# Substitutions in a nanobody designed against ZapA

The target is cell division protein ZapA from unclassified Acidobacteriota.

Target sequence: MSDEQGGAKVEIFGVVYPLKGSPDPGHLRRLGELVDERMRRAADLAPSADRSRLAILAALNLADELIRSRSERERDRVECAERVAQLTEKLADAV

Starting nanobody, numbered sequentially along the chain: QVQLVESGGGLVQAGASLRLSCAASGSIDSYILGSMGWYRQAPGKQRELVAAIELVLEDTNYADSVKGRFTISRDRAKNMVYLQMNSLKPEDTAVYYCNFQGESFGRTTESWGQGTQVTVSS

Predicted complex (target, then binder):
Amino acid sequence: MSDEQGGAKVEIFGVVYPLKGSPDPGHLRRLGELVDERMRRAADLAPSADRSRLAILAALNLADELIRSRSERERDRVECAERVAQLTEKLADAV
Amino acid sequence: QVQLVESGGGLVQAGASLRLSCAASGSIDSYILGSMGWYRQAPGKQRELVAAIELVLEDTNYADSVKGRFTISRDRAKNMVYLQMNSLKPEDTAVYYCNFQGESFGRTTESWGQGTQVTVSS
């Protein structure tokens, strides 16, 4: 399998998936590793939960991080715009 | 930071019931991935899981030795977790500890209460 393009075999919580849909097999592997890790962490906290409930917990965990990361980037963008405006005003006053 | 305080322990005869309570304070609701539960430790033995509840979907799990006798439950509004212990046996004698485990951004947090003694006489 020397020239496999757009696919990767990835083990997620004990099941191997032949993933497609990306030209970067390394990216597919990183995605699967992240999901596997979060499902394993969920299983540590809910050891009696079935596989589908563990996948939901992993998805909620990842979605929470995504939403929080988006909020941080928006706050950073607003603060940067405010600082640029302050600098622009100071330069205009120096005339 | 999560702080836990147990109550409800005591001395009872075999076959009796007790209800343990655990009051949680701090930022427990900020964890999407988390659980609360009860562990116990008898003299000369290692601490063992008794019962736990996952905080979002509320899946529960129990040690085999307590299944059918113990029930874990949660009052989210009061930030309380309970352990209803029915049909108590002398081998249930231990210090019972409330536990919290949480994860956020790949970082884990664990908190323990001070413990409450449960003694079951035959």

All structures and outcomes here are computational predictions, and none has been checked by experiment.

## S35N/S104R

The first mutant changes binder S35 in CDR1, which rests against target L45, and S104 in CDR3, which grazes target R68. It is predicted to bind more tightly and becomes the baseline. N35 adds a hydrogen bond to the L45 backbone, while R104 forms a salt bridge with target D64. Either could account for the gain, since they arrive together.

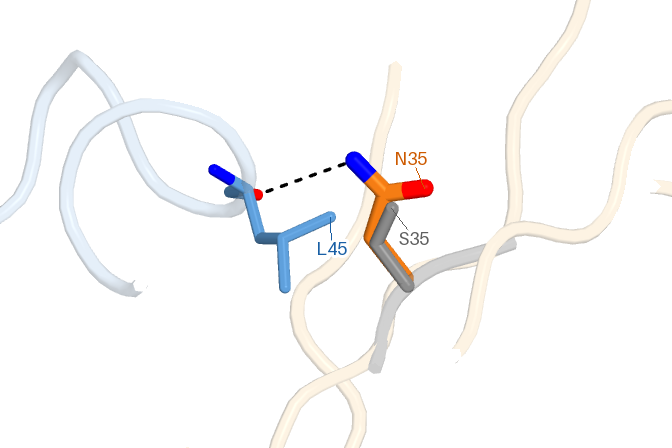
S35N beside target L45, with the old side chain in gray, the new one in orange and the target in blue. The close-ups each come from a single predicted structure, whose polar contacts are dashed; the text goes by what most predictions agree on, which may be fewer bonds.

## L57I

Binder L57 in CDR2 lies against target R53, I56 and L57, and its backbone hydrogen-bonds to R53. With isoleucine here, the modelled interaction gets weaker. The hydrogen bond survives but the I56 contact goes, suggesting that a side chain branched nearer the backbone fits this helical surface less well.

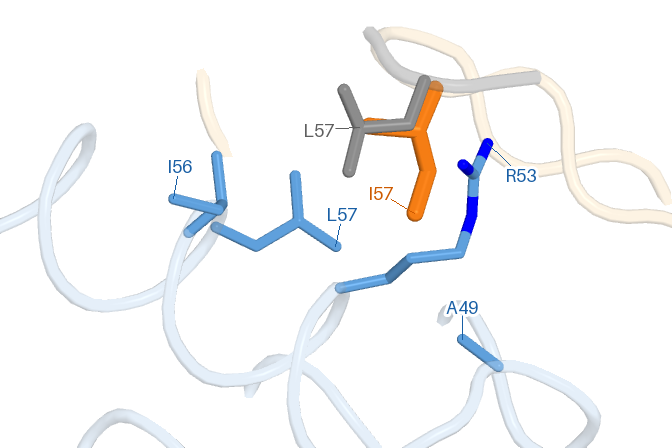
L57I with target A49, R53, I56 and L57.

## L33G/L57Y

Binder L33 in CDR1 touches target R41, A42, L57 and N61. It becomes glycine, while binder L57, on the patch around target R53, becomes tyrosine. The pair is expected to hurt. G33 makes no lasting contact, and Y57 keeps its neighbours but loses the backbone hydrogen bond to R53. Both losses may contribute.

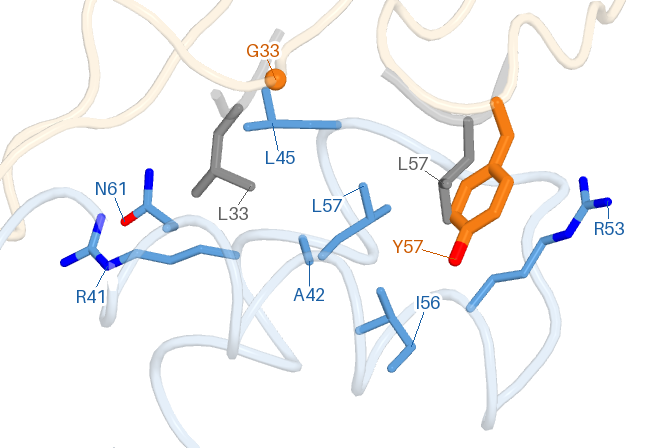
L33G and L57Y among target R41, A42, L45, R53, I56, L57 and N61.

## L33I/E54W

Here isoleucine replaces binder L33, next to target A42 and N61, and tryptophan replaces E54, a CDR2 residue touching target A46 and L57. This mutant is a far poorer predicted binder. It cannot be placed reliably on the target, so there are no contacts to interpret. Crowding by the large indole is plausible, but L33I could also be responsible.

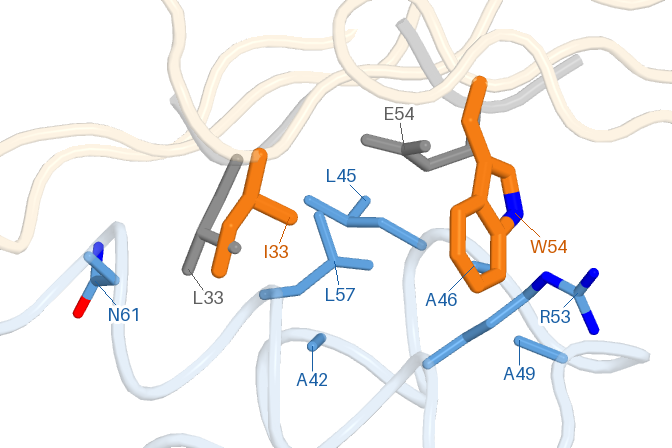
L33I and E54W near target A42, L45, A46, A49, R53, L57 and N61.

## G34S/G106R

Two binder glycines acquire side chains: G34 in CDR1, which only brushes target L45, and G106 in CDR3, which has no consistent partner. The modelled interaction gets stronger, and both substitutions join the baseline.

S34 remains marginal, whereas R106 forms a salt bridge with target E37, close to the like-charged R38. Nearby, binder R104 trades its bridge to target D64 for contact with R68, binder F105 gains a backbone hydrogen bond to target E65, and binder E103 loses its bridge to target R41. The benefit might come from these rearrangements or from stiffer loops.

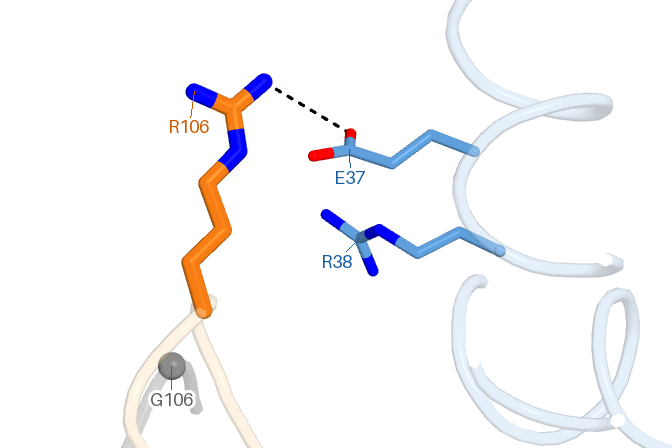
G106R beside target E37 and R38.

## V56W

Binder V56 in CDR2 sits against target L57. Enlarging it to tryptophan is expected to give a weaker binder. Despite its size, W56 hardly contacts that leucine, so the ring probably cannot settle where the compact valine does.

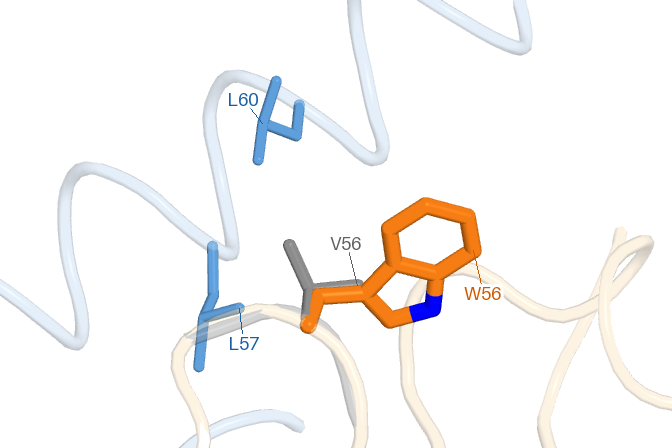
V56W with target L57 and L60.

## E54D/R104N

This mutant shortens binder E54, which meets target A46 and L57, and neutralizes binder R104, which lies along target R68. It is predicted to bind much more weakly, and no dependable bound arrangement emerges. Aspartate may hold its charge awkwardly near a nonpolar patch, or asparagine may lack the reach of arginine; the effects cannot be separated.

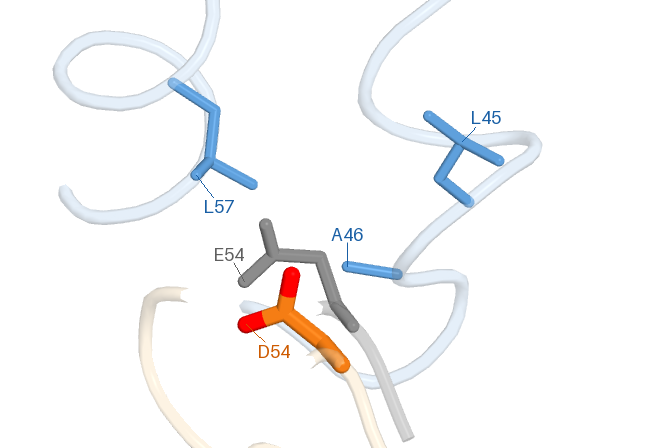
E54D near target L45, A46 and L57.

## S30T/R106K

Binder S30 in CDR1, at the fringe of target R68, becomes threonine, and R106, the partner of target E37, becomes lysine. Predicted binding is essentially unchanged, so the baseline stays. K106 loses the E37 salt bridge, while the T30 backbone hydrogen-bonds to R68 and binder E103 again pairs with target R41. Either these changes offset each other or the E37 bridge is worth little.

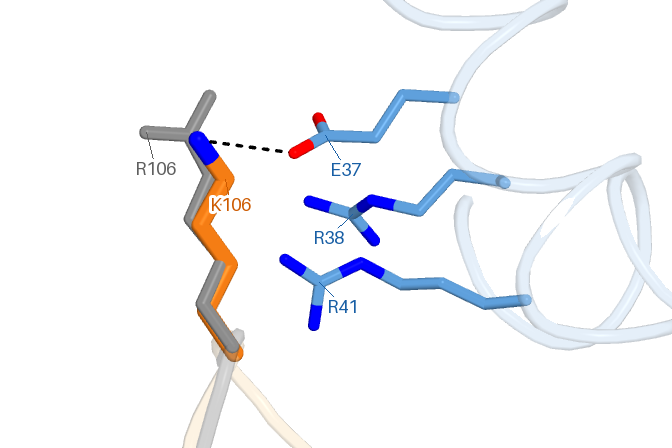
R106K with target E37, R38 and R41.

## V56L/R104F

Leucine replaces binder V56, against target L57, and phenylalanine replaces binder R104, against target R68. Together they are expected to hurt badly. The modelled complex is too uncertain to show why. Both mutants that have removed R104 fare very poorly, which hints that it matters, but each also carries a CDR2 substitution.

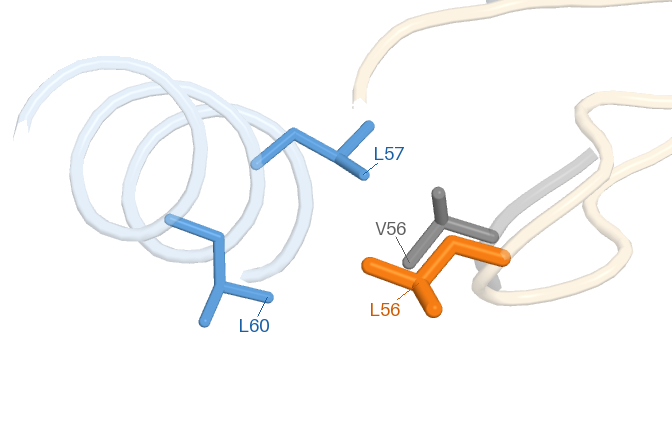
V56L beside target L57 and L60.

## E54Q

Binder E54 holds a carboxylate near the nonpolar target residues A46 and L57, and glutamine offers almost the same shape without the charge. The mutant is expected to be a stronger binder, and Q54 is carried forward.

Q54 touches the same residues. Elsewhere, binder E103 recovers its salt bridge to target R41, and binder L33 slips off target L57. The likeliest explanation is that a neutral amide costs less to withdraw from water than a carboxylate with no charged partner on the target.

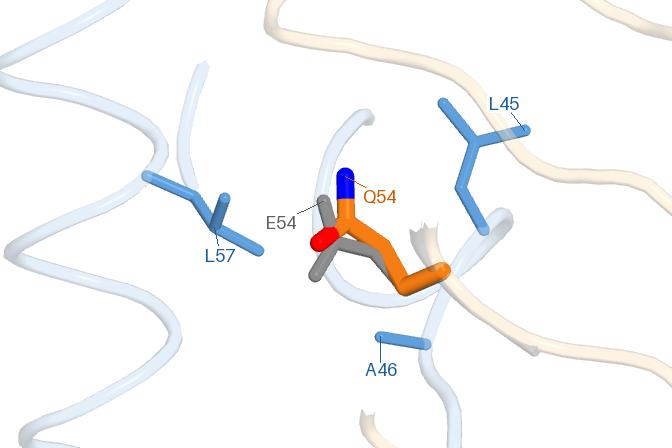
E54Q with target L45, A46 and L57.

## N35A/T108A

Alanine replaces both binder N35, which hydrogen-bonds to the backbone of target L45, and T108 in CDR3, which skims target R41. The modelled interaction holds about level, and neither substitution is kept. A35 still touches L45 without the hydrogen bond, and A108 has no stable contact. That bond therefore looks dispensable, unless T108A masks its loss.

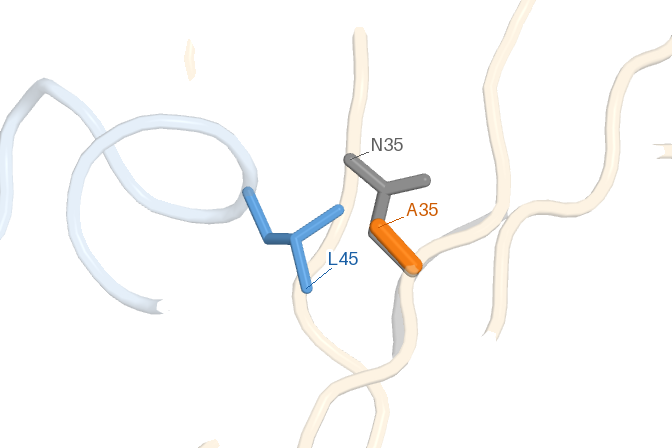
N35A beside target L45.

## L57G

In the current baseline, binder L57 contacts target R53 and L57, and glycine removes its side chain entirely. The result is a far poorer predicted binder, with no trustworthy placement on the target. The leucine probably provides an important nonpolar anchor, though glycine may also loosen CDR2.

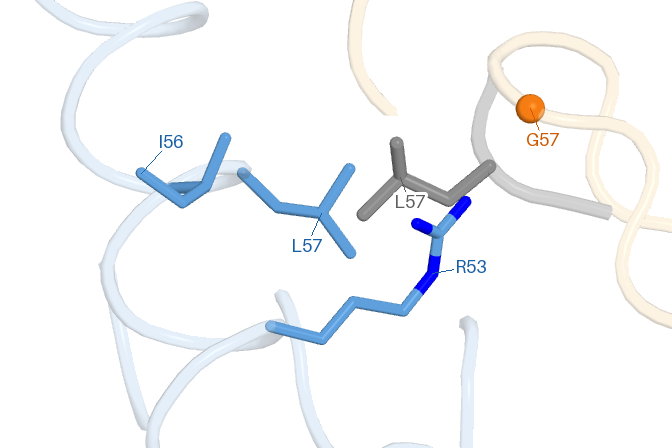
L57G with target R53, I56 and L57.

## L33R/T60R

Arginines go in at binder L33, which contacts target A42 and N61, and at T60 in CDR2, which lightly touches target S48. The modelled interaction gets much weaker, and the binding geometry is unresolved. Position 33 lies near target R38 and R41, so repulsion and lost nonpolar contact are reasonable suspects, although T60R may share the blame.

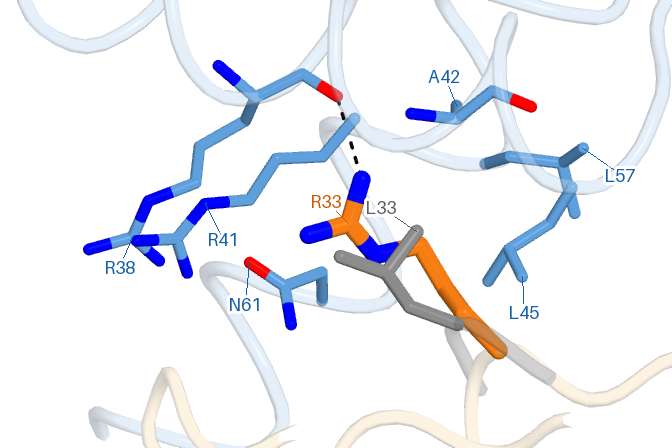
L33R among target R38, R41, A42, L45, L57 and N61.

## L57F

Phenylalanine puts a larger hydrophobic group where binder L57 meets target R53 and L57. This mutant is predicted to bind more weakly. F57 also reaches target I56, but the backbone hydrogen bond to R53 disappears, as it does with tyrosine. Farther away, binder I32 leaves target D64 and binder R104 leaves target R68, suggesting that accommodating the ring shifts the nanobody.

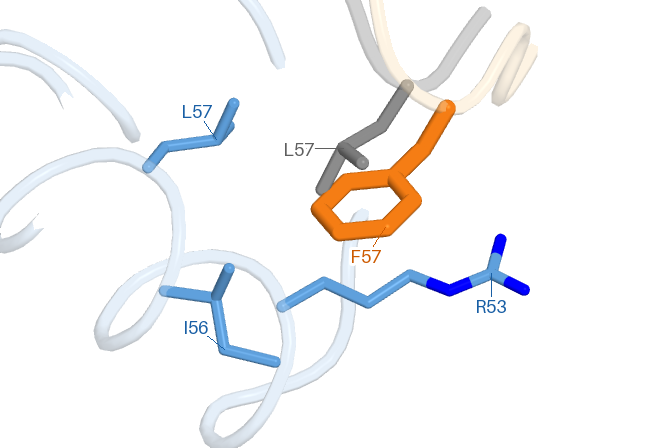
L57F against target R53, I56 and L57.

## L57W/D59N

Both of these CDR2 residues engage target R53: binder L57 through close contact and a backbone hydrogen bond, and D59, which also touches target A49, through a salt bridge. Changing them to tryptophan and asparagine is expected to hurt.

W57 hydrogen-bonds to the R53 backbone and reaches target I56, while N59 gives up R53 and hydrogen-bonds to target S48. The new bonds apparently do not make up for the lost salt bridge, the added bulk, or both.

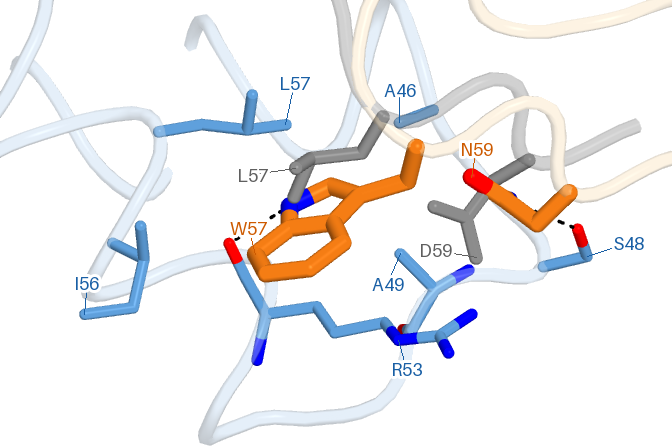
L57W and D59N with target A46, S48, A49, R53, I56 and L57.

## S30I/Q54V

Binder S30, only just in reach of target D64 and R68, becomes isoleucine, and Q54, against target A46 and L57, becomes valine. The mutant is expected to be a much weaker binder.

I30 stays peripheral and V54 keeps the same partners, but binder V56 loses target L57 and binder D59 loses target A49. A β-branched residue at 54 may distort CDR2, although the contacts do not readily explain so large an effect and S30I cannot be excluded.

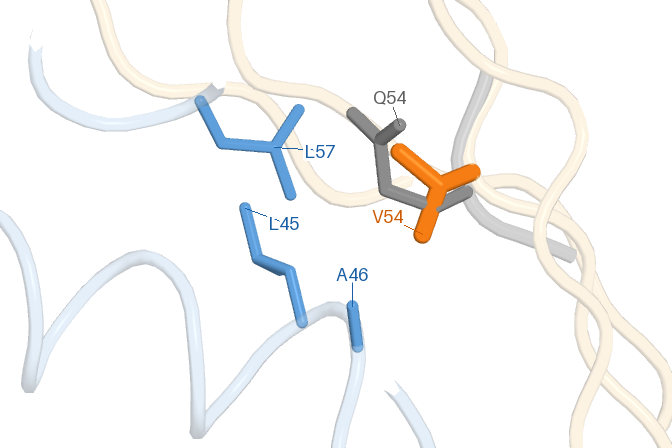
Q54V near target L45, A46 and L57.

## Q54A

Binder Q54, the neighbour of target A46 and L57, is now trimmed to alanine on its own. Predicted binding scarcely moves, and the baseline retains glutamine. A54 touches only A46, while binder L33 picks up contact with target L57. The amide thus seems unnecessary, which supports the idea that E54Q helps by removing a charge.

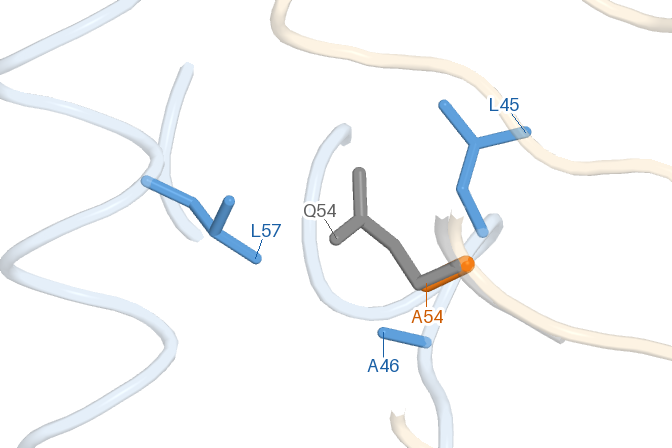
Q54A with target L45, A46 and L57.

## N35V

Binder N35 leans on target L45 and hydrogen-bonds to its backbone. Valine in its place makes a poorer predicted binder. V35 keeps the contact and loses the bond, but so does the alanine tolerated in N35A/T108A. The branched shape of valine is therefore a likelier cause than the missing bond alone.

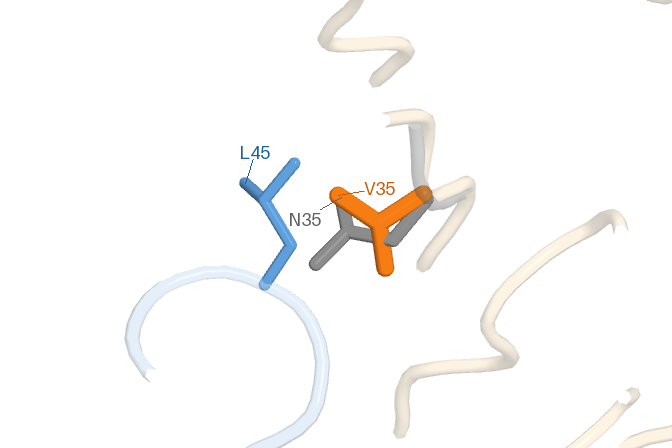
N35V beside target L45.

## R106E

This substitution reverses the charge of binder R106, which forms a salt bridge with target E37. The mutant is predicted to bind about as well as the baseline and is not adopted. E106 sits near the like-charged E37 with no evident penalty. The earlier gain from G34S/G106R thus probably owes little to that bridge, and may instead reflect replacing one or both glycines.

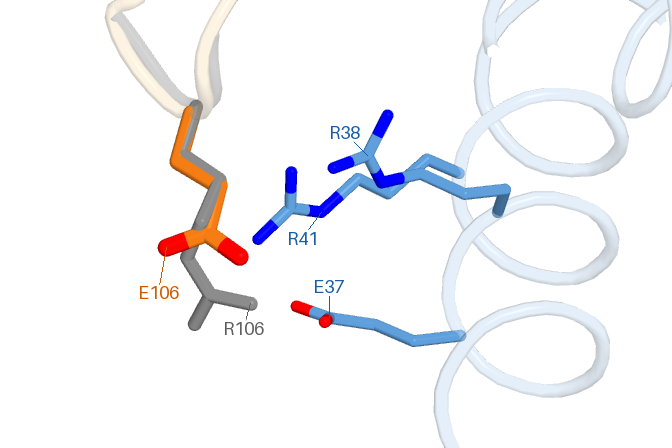
R106E with target E37, R38 and R41.

## The design with G34S/S35N/E54Q/S104R/G106R

The best design carries these five substitutions. It is predicted to bind far more tightly than the starting nanobody, although its interface is modelled with only moderate confidence.

Final sequence: QVQLVESGGGLVQAGASLRLSCAASGSIDSYILSNMGWYRQAPGKQRELVAAIQLVLEDTNYADSVKGRFTISRDRAKNMVYLQMNSLKPEDTAVYYCNFQGERFRRTTESWGQGTQVTVSS

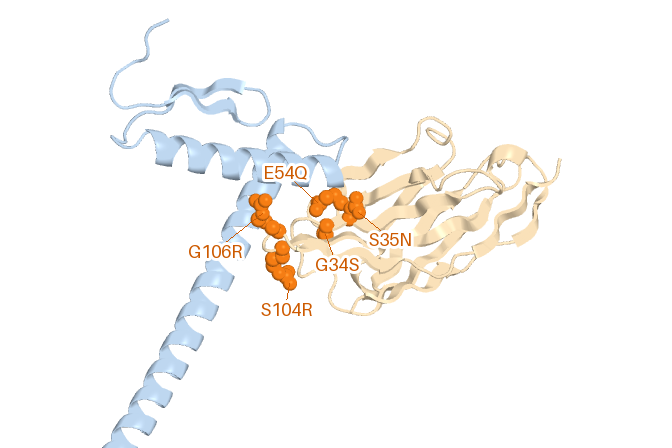
The whole final complex, with the target in pale blue, the binder in pale orange and the side chains that differ from the start as orange spheres.

## What the predictions favor against ZapA

The predictions favor moderately sized aliphatic side chains against the target helices. The clearest case is leucine at binder 57, on target R53 and L57: isoleucine and phenylalanine do worse there, and glycine far worse. Valine at binder 56 is preferred to tryptophan. Binder L33, by target A42 and N61, also seems worth keeping, though it is only ever changed alongside another residue.

Binder 54, facing target A46 and L57, does best with neutral glutamine or alanine, and binder 35, on target L45, with asparagine or apparently alanine. Among charged binder residues, D59 beside target R53 and R104 beside target R68 have support only from double mutants, while the charge at 106 seems unimportant. Binder I32, N61, Q101, E103 and F105 also line the modelled interface, but their preferences are untested.

The models argue against aromatic bulk at binder 56 and 57, an acid at 54, and valine at 35 and perhaps 54. Overall, they appear to reward a close steric fit and keeping charge off the nonpolar patch more consistently than an extra hydrogen bond or salt bridge.